A binder for this site has to cover a patch of greasy side chains while also accommodating the positively charged arginines and lysine around it. The target is a type II toxin-antitoxin system RatA family toxin from a Rhodospirillaceae bacterium, and the binder is a 93-residue helical miniprotein. Every structure and binding effect here, however plausible, is a computed prediction and not a measurement.

Target sequence: MPAHRLHRDLPYSPDQLFQLVADVERYPDFVPWWAAARVRRREGDRVYYTDQVIRMGPMTQRFTSRTEMEPSHKIHVSATEKPFDRLAIDWAFSPSAAGCAVDLSLEFLFKSATLARMLALVSGEAAHTLMKAFEHRAHSLFGTPQLGLDGIGHAH

Starting binder: SMLEFLRRMAKEYKTKKERLAQARQMRKDLREFFDDMEADFKRRIAAGEKSDGLPPYASFEEDLADTERQHAEVDAAFKQLFADIEASSDDDD

Co-folded model of the target and the binder:
Amino acid sequence: MPAHRLHRDLPYSPDQLFQLVADVERYPDFVPWWAAARVRRREGDRVYYTDQVIRMGPMTQRFTSRTEMEPSHKIHVSATEKPFDRLAIDWAFSPSAAGCAVDLSLEFLFKSATLARMLALVSGEAAHTLMKAFEHRAHSLFGTPQLGLDGIGHAH
Amino acid sequence: SMLEFLRRMAKEYKTKKERLAQARQMRKDLREFFDDMEADFKRRIAAGEKSDGLPPYASFEEDLADTERQHAEVDAAFKQLFADIEASSDDDD
Repeated sequence: MPAHRLHRDLPYSPDQLFQLVADVERYPDFVPWWAAARVRRREGDRVYYTDQVIRMGPMTQRFTSRTEMEPSHKIHVSATEKPFDRLAIDWAFSPSAAGCAVDLSLEFLFKSATLARMLALVSGEAAHTLMKAFEHRAHSLFGTPQLGLDGIGHAH
Repeated sequence: SMLEFLRRMAKEYKTKKERLAQARQMRKDLREFFDDMEADFKRRIAAGEKSDGLPPYASFEEDLADTERQHAEVDAAFKQLFADIEASSDDDD
């Protein structure tokens, strides 16, 4: 089963990074190939279902995912409907000396070899691109909040 | 473009016979994918189901229309791909 695994140690708390990743409706704002996302249904405060559209080269793919959360610790995303045989994304957040150790695992299994080949052509570094987008977003949200008392900073 | 993607996938094979066989399999796979998606949206529409909708798609009718548009683009791309392969020789590809 092909899987992409990444590890980063970031200077933010587990809760900050957990909340960033859990806020799936914001992904279109900062993940380049996430075209749309909407939470369709919630089951308590630890499970939700998301409808999303992802760009895969010349095609878009709509799918529904199920997210299970262990607050400030883990996020598991799964899908088993078209176009996937199996999608699994696992985030883990652990305290570290620098702030938080983040572990990301992505697994894609398509029902169709043609779709898998198309994804491979556009997503050779999909996991790295995803993690980089989240690192950049985390820095934007948490990294430089300092504004002078006599002015409003225009940090971007 | 879709045609450029299909060309790249077909170029992994050296002979005209192999490329035609692969192109036929690719077309079959993508037709099944689009047929399945279209049927599902049509079923939901006929049942009166309301989409919780992703922007820019406010309804299952909009999802279906976009799916049908992509399907037509894929069909056109395969028509051209087969023409390209039929015109080629075994040692060119």

At the outset, binder helices 1 and 2 cover the target's P58 and M59 loop and its helix from T114 to V122. A binder loop lies along the target strand carrying R38, and helix 3 meets the target's T60 and R62. Each step mutates the running best.

The first step, M37Y/Q70E, produces tighter predicted binding. In helix 2, M37 only grazes the target's K82, whereas tyrosine rests against it and hydrogen bonds to the backbone of the target's R62 and K82. In helix 3, E70 keeps glutamine's bond to the target's T60 backbone and adds negative charge to a basic neighbourhood. Binder D66 also gains a salt bridge to R62. Either mutation could be responsible, and both are carried forward.

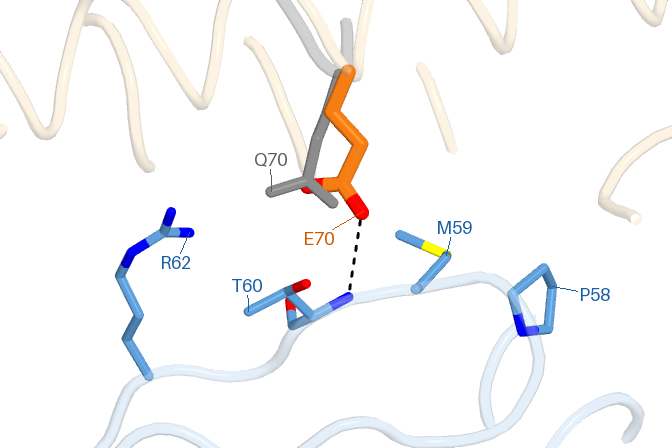
Q70E beside target P58, M59, T60 and R62, with the old side chain gray, the new one orange and target residues blue. Each close-up shows one of several predicted models, with close polar atoms joined by dashes; only those that persist from model to model count as bonds in the text.

For R8G/D66T, the call is weaker predicted binding than the running best. Glycine removes the helix 1 side chain that lay against the target's L121, and it generally makes helices less stable. Threonine in helix 3 cannot replace the salt bridge from D66 to the target's R62. Both losses plausibly matter, and the pair is dropped.

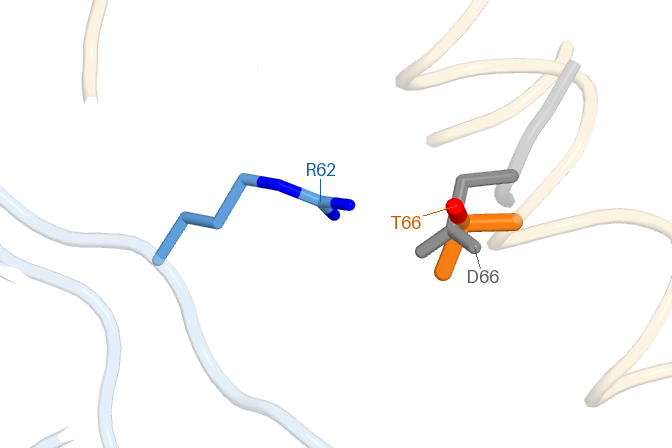
D66T with target R62.

With R8Y/M26W on the binder, predicted binding goes up. Y8 lies against the target's L121 as arginine did, and W26 in helix 2 takes over methionine's contact with the target's T114. The partners are the same, but broad aromatic rings may cover them better. Elsewhere, binder Y13 gains a hydrogen bond to the target's R117, and binder L30 reaches the target's M118. The credit cannot be divided, and both mutations join the running best.

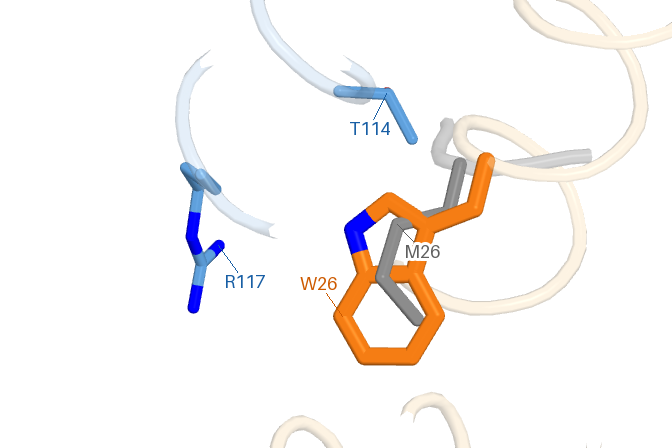
M26W with target T114 and R117.

On the next prediction, F34L/D66Q would make binding much weaker. Leucine in helix 2 still touches the target's M59, though with a smaller side chain than phenylalanine. Neutral Q66 loses the salt bridge to the target's R62, and binder D36 and Y37 lose contacts with the target's K82. Both variants lacking D66 have now fared worse, which suggests that its charge matters, although each carries a second mutation. The pair is discarded.

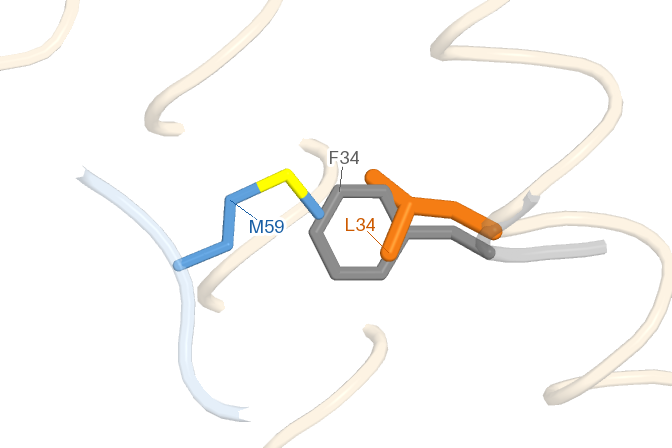
F34L with target M59.

Modelled binding by the D52E variant resembles that of the running best. In the binder's loop, D52 makes a backbone hydrogen bond with the target's R38, while the longer glutamate only brushes R38 and R40. Keeping a negative charge near these arginines may be enough, though the contacts do not show why losing the bond costs so little. D52 stays.

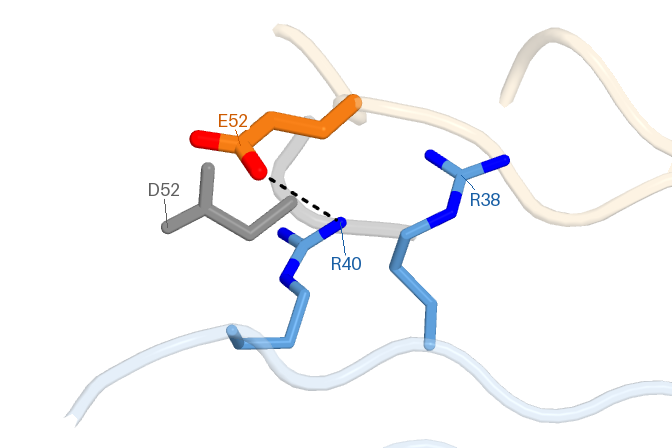
D52E with target R38 and R40.

S51A/D52E leaves the predicted stability of the complex about unchanged. Neither serine nor alanine at loop position 51 has a lasting contact with the target, and E52 again gives up the bond to the target's R38. Since D52E alone is neutral, the serine hydroxyl appears to contribute little. Neither mutation is kept.

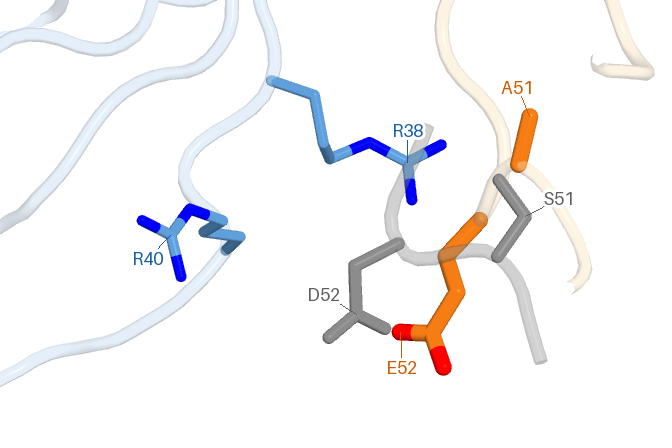
S51A/D52E with target R38 and R40.

What L30Q/G53Q produces is far weaker predicted binding, with no reliable placement on the target. L30 in helix 2 had nestled among the target's M59, T114 and M118, a largely nonpolar setting that should suit an amide poorly. G53 had made a backbone hydrogen bond with the target's R38, and a side chain there could distort the loop. Either explanation is possible, and both mutations are rejected.

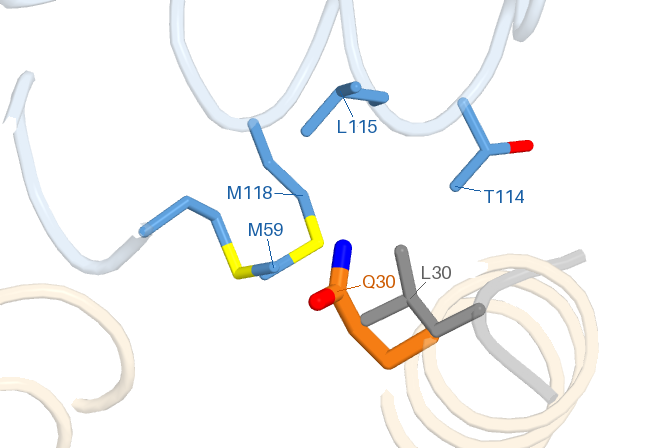
L30Q with target M59, T114, L115 and M118.

For F5I, the call is that computed binding is little changed from the running best. In helix 1, phenylalanine covers the target's P58, L121 and V122, while isoleucine keeps P58 and contacts M118 instead. One hydrophobic arrangement seems to substitute for another, and F5 is retained.

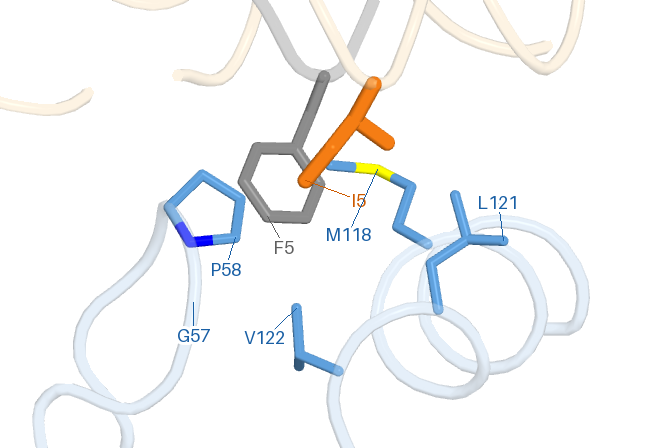
F5I with target G57, P58, M118, L121 and V122.

With F5M/Y13Q, predicted binding stays flat. Flexible methionine settles against the target's P58, M118 and L121, again offering nonpolar cover. Q13, in the loop after helix 1, loses tyrosine's hydrogen bond to the target's R117, while binder Y57 gains one to the target's R62. The R117 bond looks dispensable, unless other changes offset its loss. The running best is unchanged.

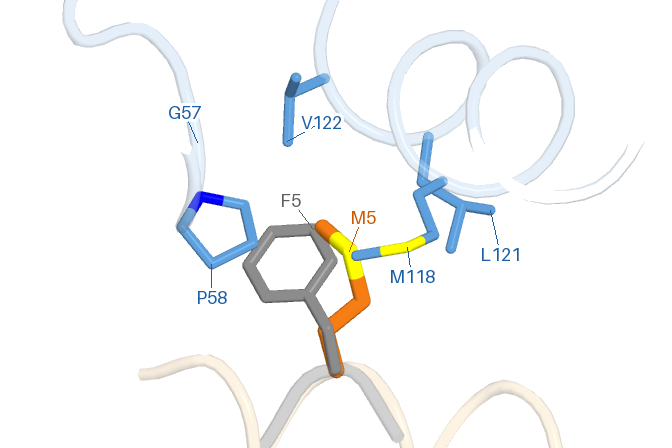
F5M with target G57, P58, M118, L121 and V122.

D63Q is expected to make binding stronger. D63 in helix 3 formed a salt bridge with the target's R62 in the starting design, but hardly reaches it in the running best, where D66 pairs with that arginine. The longer, neutral glutamine hydrogen bonds to R62. Binder Y37 and F41 now also lie against R62, and D52 gains a salt bridge to the target's R40. An amide may serve R62 better than another nearby carboxylate does. This single mutation earns the credit and is carried forward.

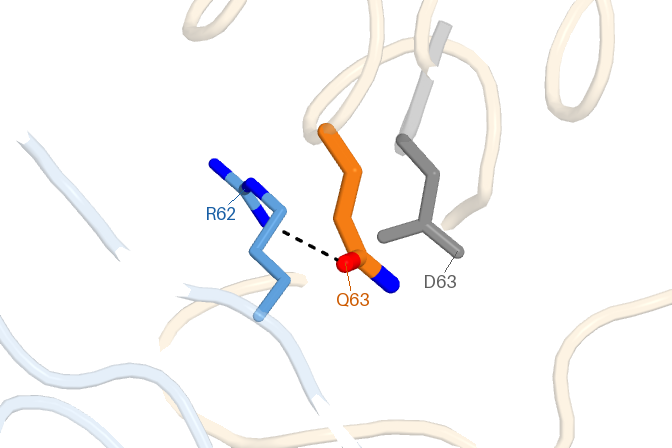
D63Q with target R62.

Predicted binding by the D29H/Y37M variant trails the running best by a wide margin, and the model finds no dependable complex. In helix 2, D29 had touched and hydrogen bonded to the target's T114, an arrangement that the bulkier histidine may not reproduce. Returning to M37 removes the ring that lay against the target's R62 and K82, along with its hydroxyl. The two effects cannot be separated, and neither mutation is kept.

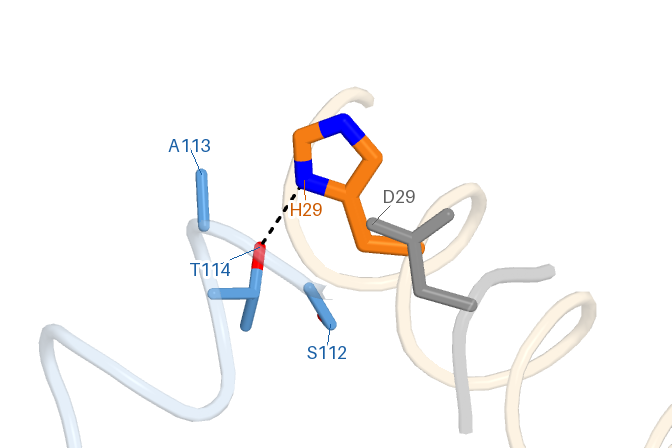
D29H with target S112, A113 and T114.

D29Y strongly destabilizes the predicted complex, again leaving the binder's position uncertain. Here the loss belongs to position 29 alone. The target's T114 sits near the start of a helix, where a small, negatively charged hydrogen bond acceptor is often favorable. Tyrosine and histidine both replace that group with a ring, so the same reasoning could apply to each. D29 stays.

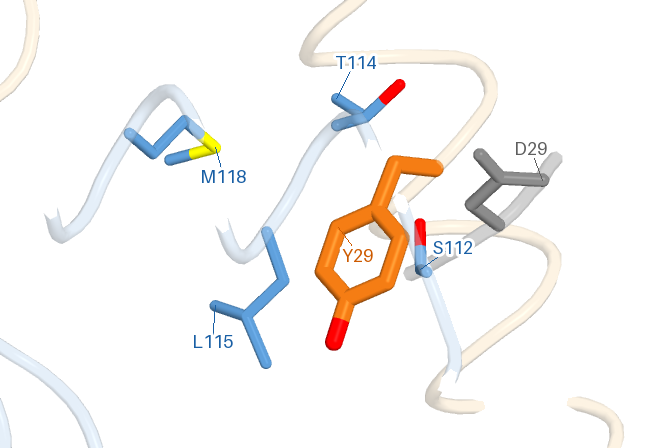
D29Y with target S112, T114, L115 and M118.

F33Y/E70V produces much weaker predicted binding. Y33 in helix 2 keeps phenylalanine's contacts with the target's M59 and L115, and adds hydrogen bonds to the target's Q61 and T60 backbone. V70, however, loses glutamate's hold on M59 and its bonds to the backbone and side chain of T60. The binder's loop also loses its bonds to the target's R40. Losing E70 is a likely cause, but burying the new hydroxyl could carry its own cost. The pair is dropped.

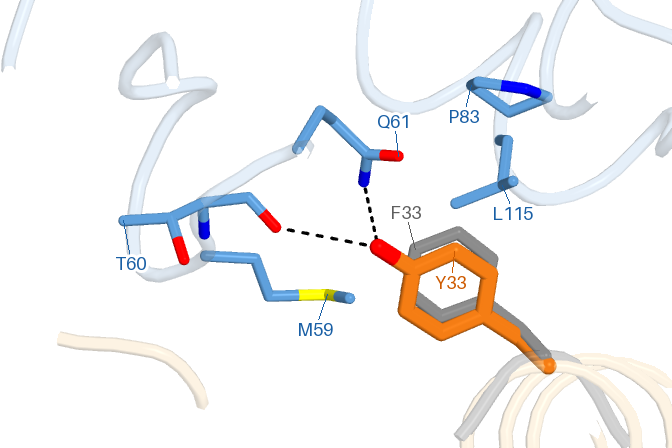
F33Y with target M59, T60, Q61, P83 and L115.

For D36V/P56K, the call is greatly weakened predicted binding, with no trustworthy arrangement on the target. Valine in helix 2 cannot make the salt bridge that D36 forms with the target's K82. In the loop, P56 only skims the target's A35 and A36, but lysine removes its rigidity and brings positive charge near the target's R55. Either change could hurt, and neither is adopted.

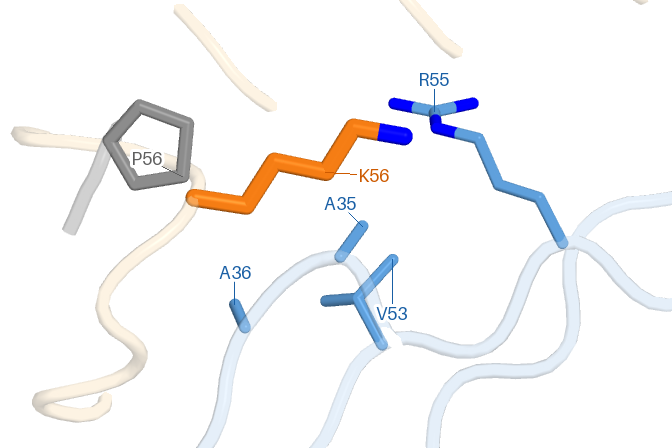
P56K, laid onto the earlier design's pose, with target A35, A36, V53 and R55.

With F5Y on the binder, predicted binding is level with the running best. Tyrosine keeps the ring's contacts with the target's P58, L121 and V122 and also touches G57, while its hydroxyl finds no bonding partner on the target. Like isoleucine and methionine, it appears to supply adequate hydrophobic surface without an advantage. F5 remains.

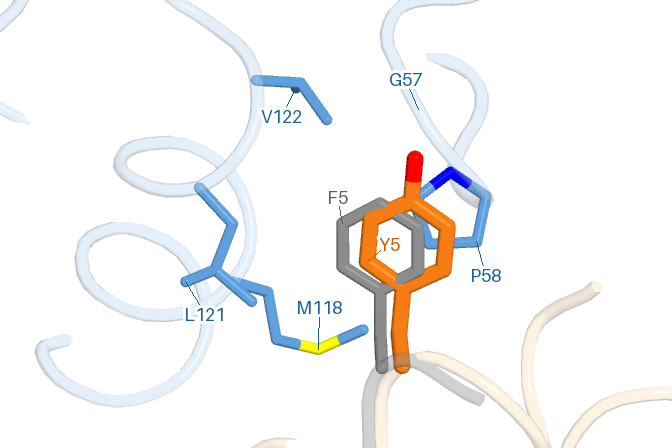
F5Y with target G57, P58, M118, L121 and V122.

The best design overall carries R8Y/M26W/M37Y/D63Q/Q70E. It is predicted to bind far better than the start, with a confidently modelled interface.

Final binder: SMLEFLRYMAKEYKTKKERLAQARQWRKDLREFFDDYEADFKRRIAAGEKSDGLPPYASFEEQLADTEREHAEVDAAFKQLFADIEASSDDDD

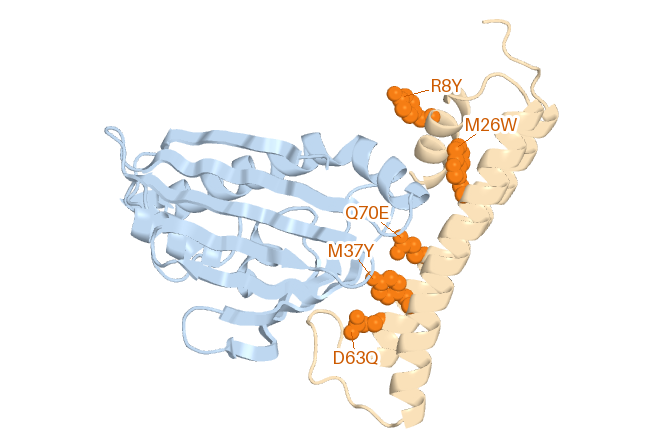
The final complex, with the target pale blue, the binder pale orange and side chains that differ from the start as orange spheres.

The predictions favor a hydrophobic centre, with binder L30, F33 and F34 gathered around the target's M59 and aromatic Y8 and W26 on the target's L121 and T114. Binder position 5 accepts several sizeable, mostly nonpolar side chains, and positions 51 and 52 tolerate conservative changes.

Around that centre, they favor well-placed polar groups. Binder D29 meets the target's T114, D36 pairs with K82, and E70 bonds to T60. The target's R62 is served by binder Y37, neutral Q63 and acidic D66. The clearest single-mutation evidence supports glutamine at 63 and warns against a bulky ring at 29. Paired mutations suggest, less firmly, avoiding a polar residue at 30, the removal of the acids at 36, 66 or 70, and changes to the binder loop's G53 and P56.